# Mutating a nanobody against thioredoxin

The target is thioredoxin: MGATKQTTDATFEQDVLKNDKPVLVDFWAPWCGPCKAVAPILDEIAQQYDGIEVIKLNTDENPMTSAKYGITGIPTLNVYVNGEVVKTLVGALPKPKLVRELQDYLA

The starting nanobody, numbered sequentially like the target: QVQLQESGGGLEQAGDSLRLSCAASGLDFDDYGFGWFRQAPGKEREFVAYIFAEAGSTYYTNSVKGRFTISRDNAKNTVYLQMNSLKPEDTAVYYCARAQPYGFFIGAEYYGYWGQGTQVTVSS

Backbone model:
Amino acid sequence: MGATKQTTDATFEQDVLKNDKPVLVDFWAPWCGPCKAVAPILDEIAQQYDGIEVIKLNTDENPMTSAKYGITGIPTLNVYVNGEVVKTLVGALPKPKLVRELQDYLA
Amino acid sequence: QVQLQESGGGLEQAGDSLRLSCAASGLDFDDYGFGWFRQAPGKEREFVAYIFAEAGSTYYTNSVKGRFTISRDNAKNTVYLQMNSLKPEDTAVYYCARAQPYGFFIGAEYYGYWGQGTQVTVSS
Repeated sequence: MGATKQTTDATFEQDVLKNDKPVLVDFWAPWCGPCKAVAPILDEIAQQYDGIEVIKLNTDENPMTSAKYGITGIPTLNVYVNGEVVKTLVGALPKPKLVRELQDYLA
Repeated sequence: QVQLQESGGGLEQAGDSLRLSCAASGLDFDDYGFGWFRQAPGKEREFVAYIFAEAGSTYYTNSVKGRFTISRDNAKNTVYLQMNSLKPEDTAVYYCARAQPYGFFIGAEYYGYWGQGTQVTVSS
């Protein structure tokens, strides 16, 4: 929340696909308890690592982007590099596992 | 090891109510979310309702909101689907399934354990 940004169906191309940095997109919904449980971990990652931008997309409010990327479970974390998905993680993973899975993009 | 068994299906008239049960065996029932899916003849299995492990929060596909209620009884290791105001388009085999942990899942690929299904038929 603090160091993370939100995006929408209308802004996704600019915020994520045209971003010069790797982007970790958190697909979430406000009624999803596990999504809320992972949020502070993502805030910590955003504060701790400058090499990646962390952006959130609310799937209730932004169905077009969720459908485009086949989001059938939340939380889902997609890493975008040069407009392409290079990594997908599903479920609220603990921070050590999440950092390990993302290490190639956190530099 | 984990086994799920649905029961309670049957033949109903439009407007009637029916309650499905899903008995789960195995450990850690309380730690998992569960979903109900249905499959009509010639169609793909589709998501109906989800119940989270924590607090018993629920989610429904739009076509059943206000008519169906998913619930769980952790003491009995059982998930229920109360189906009110049944319509002919609710006719399907209904499946109970246990989701992977730590999320909300509508994709069948996130469910590792499935029941055998129970037939619900709704005539007009």

All structures and effects described here are computed predictions that no experiment has verified.

## Step 1: F34Y, P101R and Y110H

The binder's Phe34 (CDR1) and Pro101 (CDR3) have no lasting target contact, while Tyr110 (CDR3) rests on the target's Thr72 and Val90. How are these mutations expected to affect binding?

Binding likely improves, and this design becomes the current lead. Arg101 reaches Val90, His110 keeps both contacts and adds a hydrogen bond to Thr72, and Tyr34 makes no steady contact. Either new interaction could explain the gain.

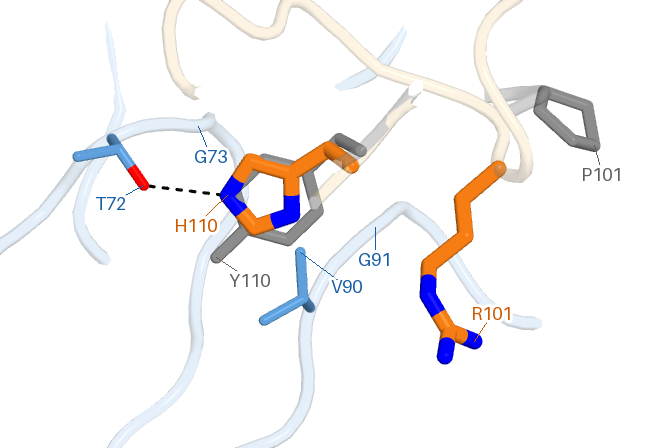
Y110H and P101R near Thr72 and Val90, with old side chains gray, new ones orange and target residues blue. Dashes in these pictures mark polar contacts in a single prediction; the text follows the consensus of the predictions, so the two can differ.

## Step 2: F52I and G103V

Phe52 (CDR2) covers the target's Trp31, Cys32 and Pro34, and Gly103 (CDR3) grazes its Pro34, Ile74 and Pro75. Is predicted binding worse or better?

Much worse, with no reliable placement of the binder. Isoleucine offers less flat surface than phenylalanine, and valine may crowd a spot suited to glycine.

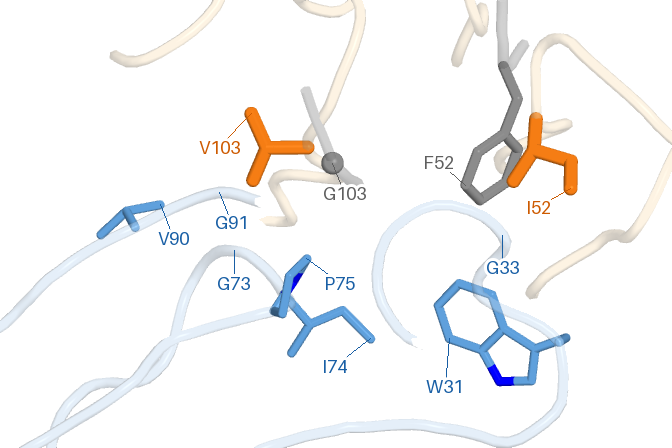
G103V and F52I with target Trp31, Ile74 and Pro75.

## Step 3: Y102L, G103L and H110Y

Tyr102 (CDR3) lies against the target's Pro34 and Ala92, with a backbone hydrogen bond to Ala92. Gly103 skims the surface, and His110 bonds to Thr72. Do the mutations disrupt the modelled association?

Yes, severely, leaving its geometry uncertain. Tyr110 was accommodated in the starting design, so suspicion falls on the leucines.

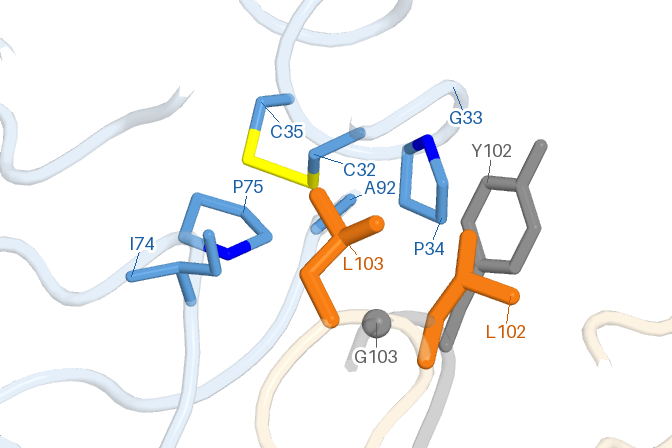
Y102L and G103L, overlaid on the earlier pose, near target Pro34, Pro75 and Ala92.

## Step 4: Y59L, G103M and G107L

Tyr59 (CDR2) leans on the target's Trp31, Gly103 lies close to Pro75, and Gly107 (CDR3) bonds backbone to backbone with Thr72. How should binding compare with the current lead?

It is likely far weaker, and no convincing complex emerges. Glycine permits tight approaches and unusual backbone angles, so replacing two may distort CDR3.

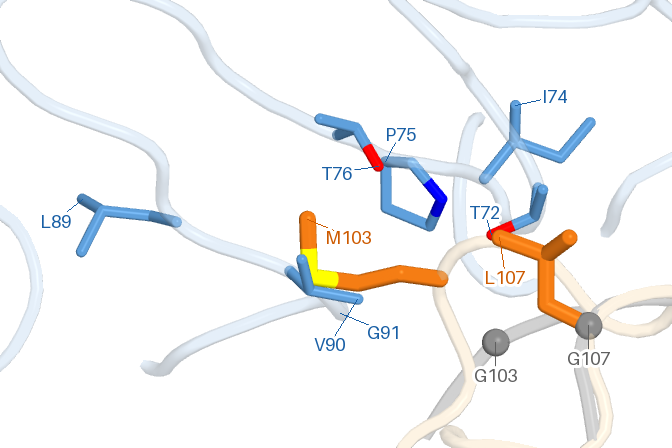
G103M and G107L, overlaid on the earlier pose, near target Thr72, Ile74 and Pro75.

## Step 5: Y102Q, G103T and F104H

Tyr102 contacts the target's Pro34 and Ala92, and Gly103 brushes Pro75. Phe104 (CDR3) packs against Trp31 and Ile74 and pairs with the Ile74 backbone. Does predicted binding rise or fall?

It falls sharply, and the binder's position is unresolved. Three polar side chains may suit this largely nonpolar patch poorly, though crowding at 103 could be enough.

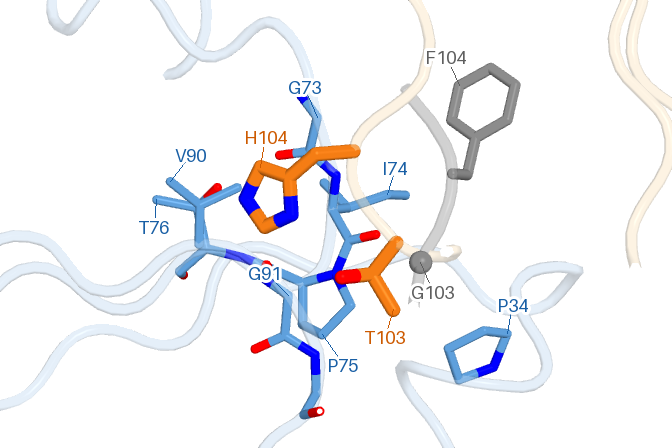
F104H and G103T, overlaid on the earlier pose, near target Pro34, Ile74 and Pro75.

## Step 6: Y102W, G107N and H110Y

Tyr102 sits on the target's Pro34 and Ala92, while Gly107 and His110 both hydrogen-bond to Thr72. Is the association expected to suffer?

Yes, greatly, and no dependable pose remains. Tyrosine may forfeit the histidine's bond, and Asn107 may disturb the backbone pairing with Thr72. The cost of Trp102, if any, cannot be separated here.

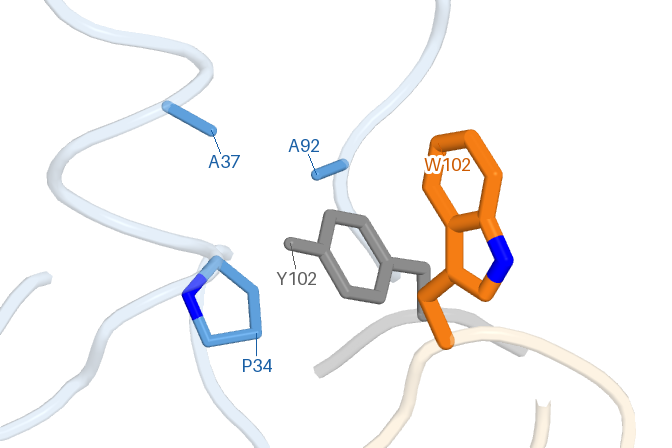
Y102W, overlaid on the earlier pose, beside target Pro34, Ala37 and Ala92.

## Step 7: E54K, Y102F and F105L

Glu54 (CDR2) lightly touches the target's Gly33 and Pro34, Tyr102 meets Pro34 and Ala92, and Phe105 (CDR3) covers Gly73 and Val90. What binding outcome is expected?

A large loss, with no trustworthy arrangement. Phe102 lacks only a hydroxyl, which makes the charge reversal at 54 or the lost ring at 105 a likelier cause.

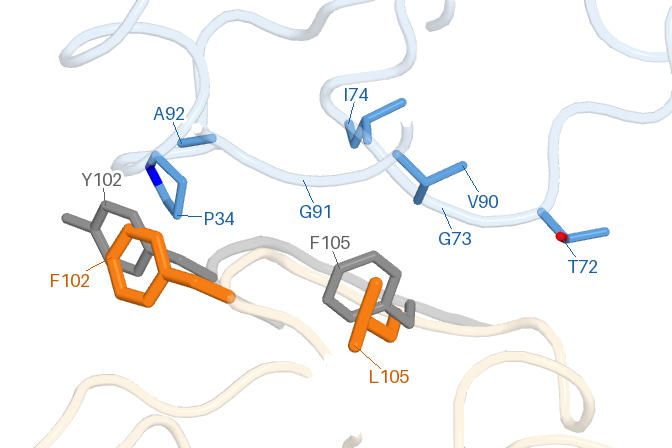
Y102F and F105L with target Pro34, Gly73, Val90 and Ala92.

## Step 8: Q100E and Y102W

Gln100 (CDR3) has no steady target contact, and Tyr102 touches the target's Pro34 and Ala92. Is binding predicted to be worse or better?

Better, and this becomes the current lead. Trp102 preserves those contacts and the backbone bond, and its larger ring reaches Ala37. Glu100 makes no lasting contact, but Arg101 gains a hydrogen bond to the Val90 backbone. Both additions plausibly help, and step 6 now seems to reflect its other mutations.

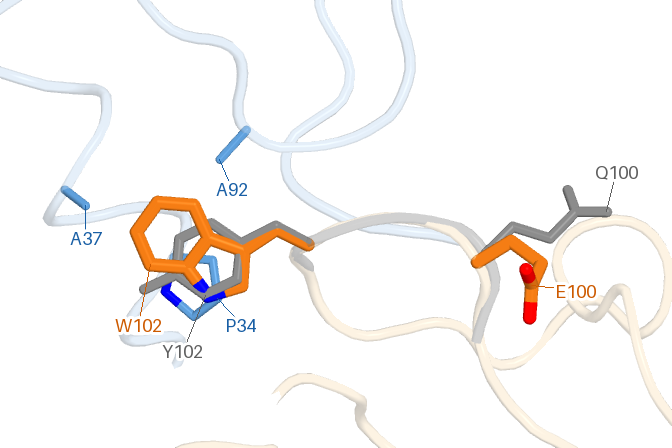
Y102W and Q100E with target Pro34, Ala37 and Ala92.

## Step 9: W102G, G107N and E109L

Trp102 spans the target's Pro34, Ala37 and Ala92, while Gly107 and Glu109 (CDR3) hydrogen-bond to Thr72. Do these mutations disrupt the predicted association?

Yes, badly, and the model cannot place the binder with confidence. Gly102 has no side chain to pack, Leu109 cannot offer a side-chain hydrogen bond, and Asn107 is again suspect.

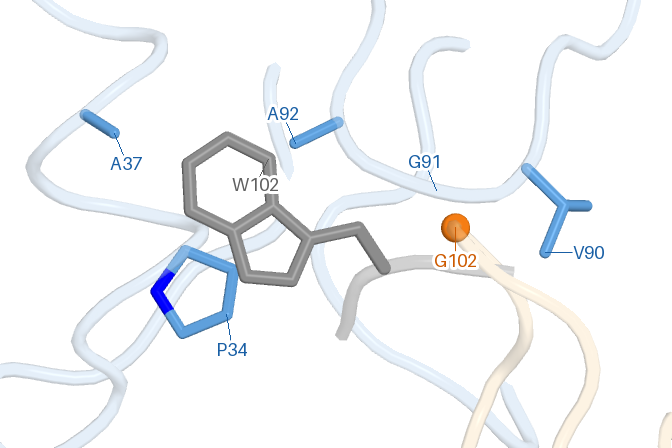
W102G, overlaid on the earlier pose, beside target Pro34, Ala37 and Ala92.

## Step 10: G103L and G107I

Gly103 grazes the target's Pro34, Ile74 and Pro75, and Gly107 pairs with Thr72. How is binding expected to change?

It likely drops far below the current lead, with no settled pose. Only glycines change, which suggests that at least one needs its small size or backbone freedom.

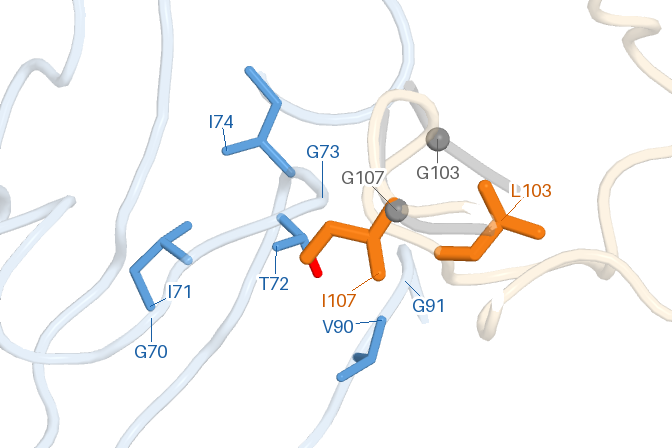
G103L and G107I, overlaid on the earlier pose, near target Thr72, Gly73 and Ile74.

## Step 11: F104Y and F105L

Phe104 rests on the target's Trp31 and Ile74, and Phe105 on Gly73 and Val90. Is modelled binding stronger or weaker?

Far weaker, and the docking is uncertain. The added hydroxyl may fit poorly, or leucine may cover the flat Gly73 surface less well than a ring. Step 7 also contains F105L.

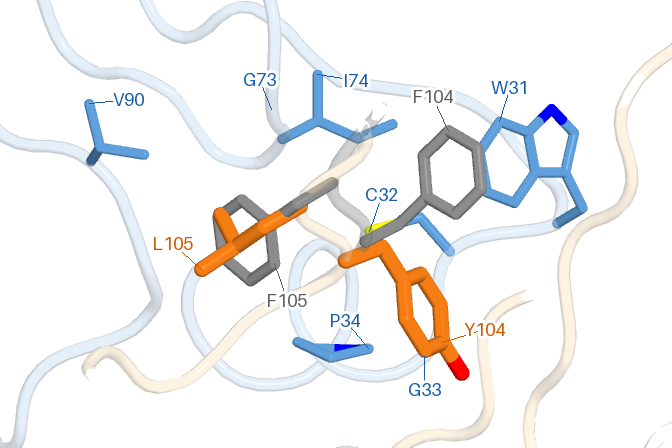
F104Y and F105L with target Trp31, Gly73, Ile74 and Val90.

## Step 12: Y59H and F104G

Tyr59 and Phe104 both contact the target's Trp31, and Phe104 also engages Ile74. Is the association predicted to be disrupted?

Yes, strongly, although a pose survives. His59 still touches Trp31, while Gly104 keeps the backbone bond to Ile74 but loses all packing. Elsewhere, Glu54 settles against Pro34 and His110 leaves Val90. The missing phenyl ring is the likeliest cause, suggesting that the backbone bond cannot compensate for it.

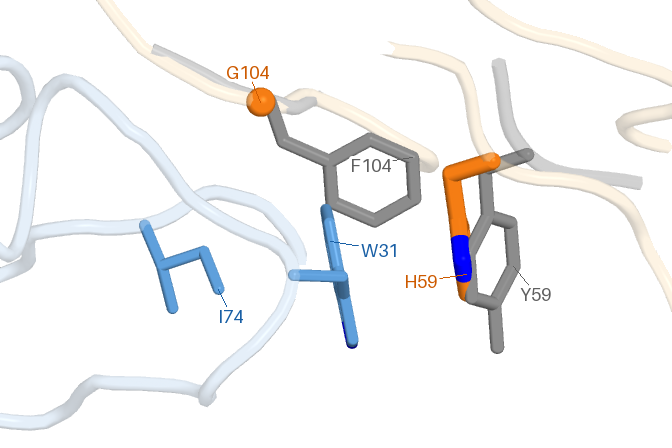
F104G and Y59H with target Trp31 and Ile74.

## Step 13: G103Y, F104L and I106V

Gly103 and Phe104 adjoin the target's Ile74, while Ile106 (CDR3) packs against Thr72 and bonds to its backbone. What is the expected effect on binding?

It is likely greatly impaired, and no credible complex forms. Valine only trims Ile106, so a bulky Tyr103 or the lost ring at 104 probably matters more.

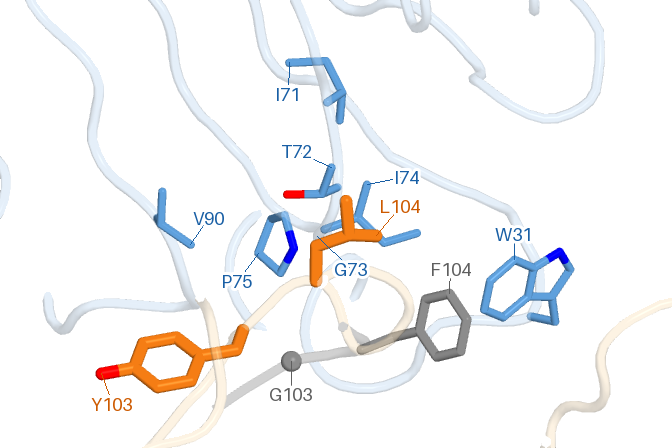
F104L and G103Y, overlaid on the earlier pose, near target Trp31, Ile74 and Pro75.

## Step 14: G103R and E109D

Gly103 skims the target's Ile74 and Pro75, and Glu109 hydrogen-bonds to Thr72. Is predicted binding worse or better?

Much worse, with the binder's placement in doubt. Arginine brings bulk and charge to a close, nonpolar spot, and the shorter aspartate may fall short of Thr72.

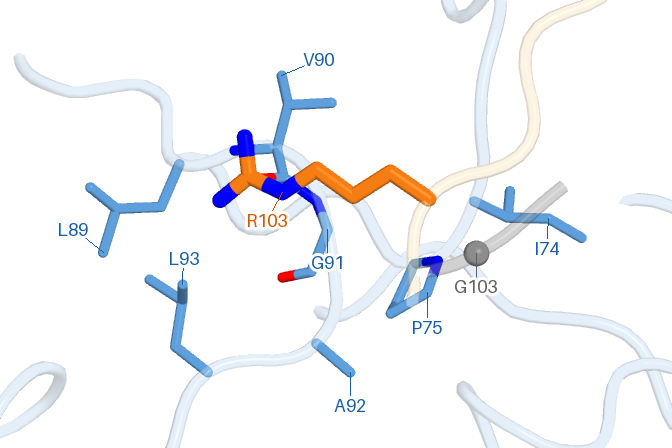
G103R, overlaid on the earlier pose, near target Ile74, Pro75 and Ala92.

## Step 15: R101I and G103Y

Arg101 lies along the target's Val90 and Gly91 and bonds to the Val90 backbone, while Gly103 brushes Pro75. Do these mutations upset the modelled association?

Yes, severely, and no clear pose is found. The starting design docks with proline at 101, so losing arginine seems a weaker explanation than crowding by Tyr103.

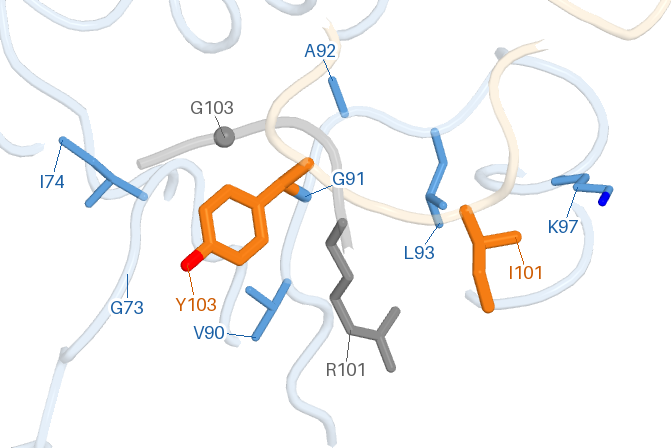
G103Y and R101I with target Ile74, Val90 and Gly91.

## Step 16: F105L and G107R

Phe105 covers the target's Gly73 and Val90, and Gly107 pairs with Thr72. How is binding expected to compare with the current lead?

It is likely far poorer, with no reliable geometry. Both positions have changed only in designs that lose ground, so either the lost ring or the lost glycine could be responsible.

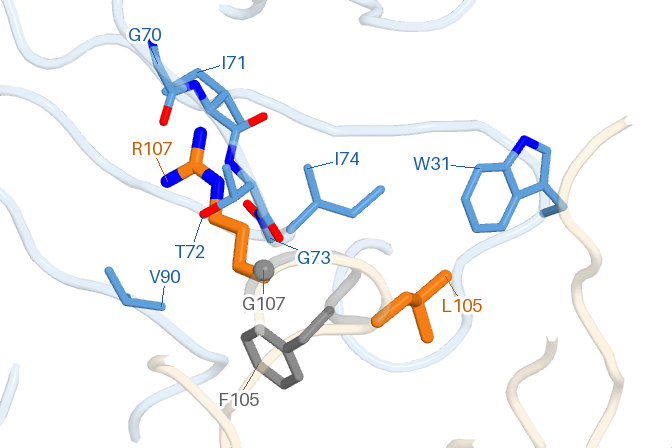
F105L and G107R, overlaid on the earlier pose, near target Thr72, Gly73 and Val90.

## Step 17: D28T, W102D and I106S

Asp28 (CDR1) has no lasting target contact. Trp102 spans the target's Pro34, Ala37 and Ala92, and Ile106 leans on Thr72. Does predicted binding worsen or improve?

It improves, giving a new current lead. Ser106 retains the backbone pairing and trades packing for another hydrogen bond to the Thr72 backbone, a plausible source of the gain. Asp102 loses Ala37 but keeps Pro34, Ala92 and its backbone bond, so a ring appears unnecessary there. Thr28 makes no steady contact.

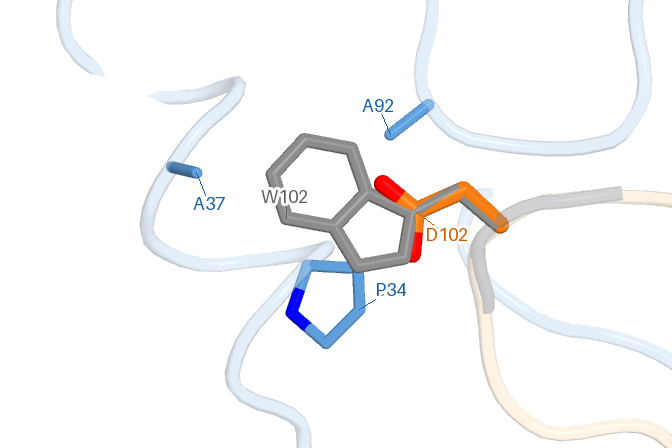
W102D beside target Pro34, Ala37 and Ala92.

## Step 18: F104V and S106D

Phe104 packs against the target's Trp31 and Ile74, and Ser106 hydrogen-bonds to the Thr72 backbone. Is the association expected to be disrupted?

Yes, greatly, leaving no convincing pose. Valine may be too short to replace the ring, and aspartate lacks serine's hydrogen-donating hydroxyl.

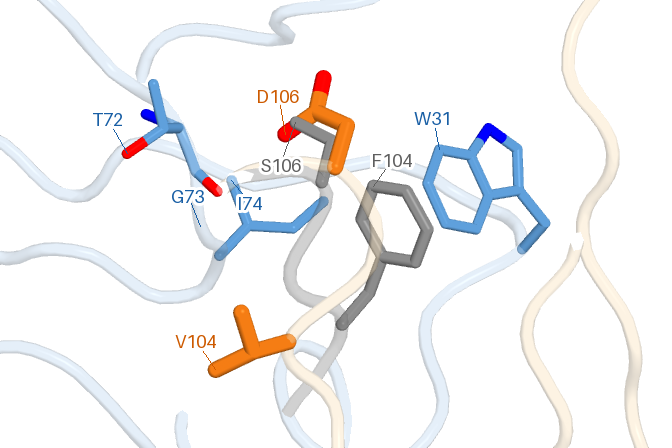
F104V and S106D, overlaid on the earlier pose, near target Trp31, Thr72 and Ile74.

## Step 19: D102F, F104L and F105W

Asp102 touches the target's Pro34 and Ala92, Phe104 its Trp31 and Ile74, and Phe105 its Gly73 and Val90. What binding outcome is expected?

A steep decline, with the complex unresolved. Earlier leads carry rings at 102, so an undersized Leu104 or oversized Trp105 is the likelier cause.

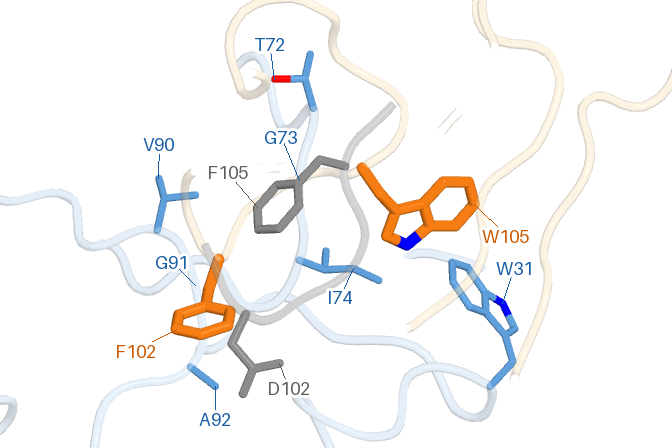
D102F and F105W, overlaid on the earlier pose, near target Gly73, Val90 and Ala92.

## What thioredoxin wants from a binder

The best design, from step 17, carries D28T, F34Y, Q100E, P101R, Y102D, I106S and Y110H. It has a confidently modelled interface and is predicted to bind far better than the starting nanobody.

Its sequence is: QVQLQESGGGLEQAGDSLRLSCAASGLTFDDYGYGWFRQAPGKEREFVAYIFAEAGSTYYTNSVKGRFTISRDNAKNTVYLQMNSLKPEDTAVYYCARAERDGFFSGAEHYGYWGQGTQVTVSS

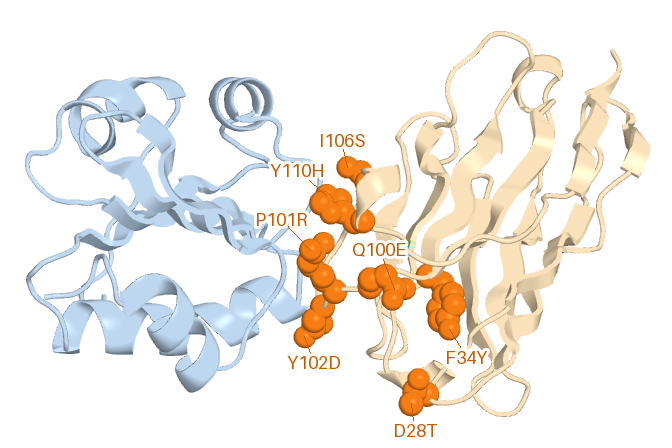
The final complex, with the target pale blue, the binder pale orange and mutated side chains as orange spheres.

The predictions favor a CDR3 whose backbone pairs with the target's loops: binder position 102 with Ala92, 104 with Ile74, and 106 and 107 with Thr72. They also favor aromatic cover, with the binder's Phe52, Tyr59 and Phe104 around Trp31, and Phe105 over Gly73 and Val90.

Near the target's Thr72, the favored side chains are the hydrogen-bonding Ser106, Glu109 and His110, while Arg101 adds contact with Val90. Position 102 is more permissive, with tyrosine, tryptophan and aspartate all keeping its backbone bond.

Because every step combines mutations, individual roles remain inferences. Still, every design that replaces Gly103, Gly107, Phe104 or Phe105 is predicted to bind far worse, so the predictions favor keeping both phenyl rings and avoiding any side chain at either glycine.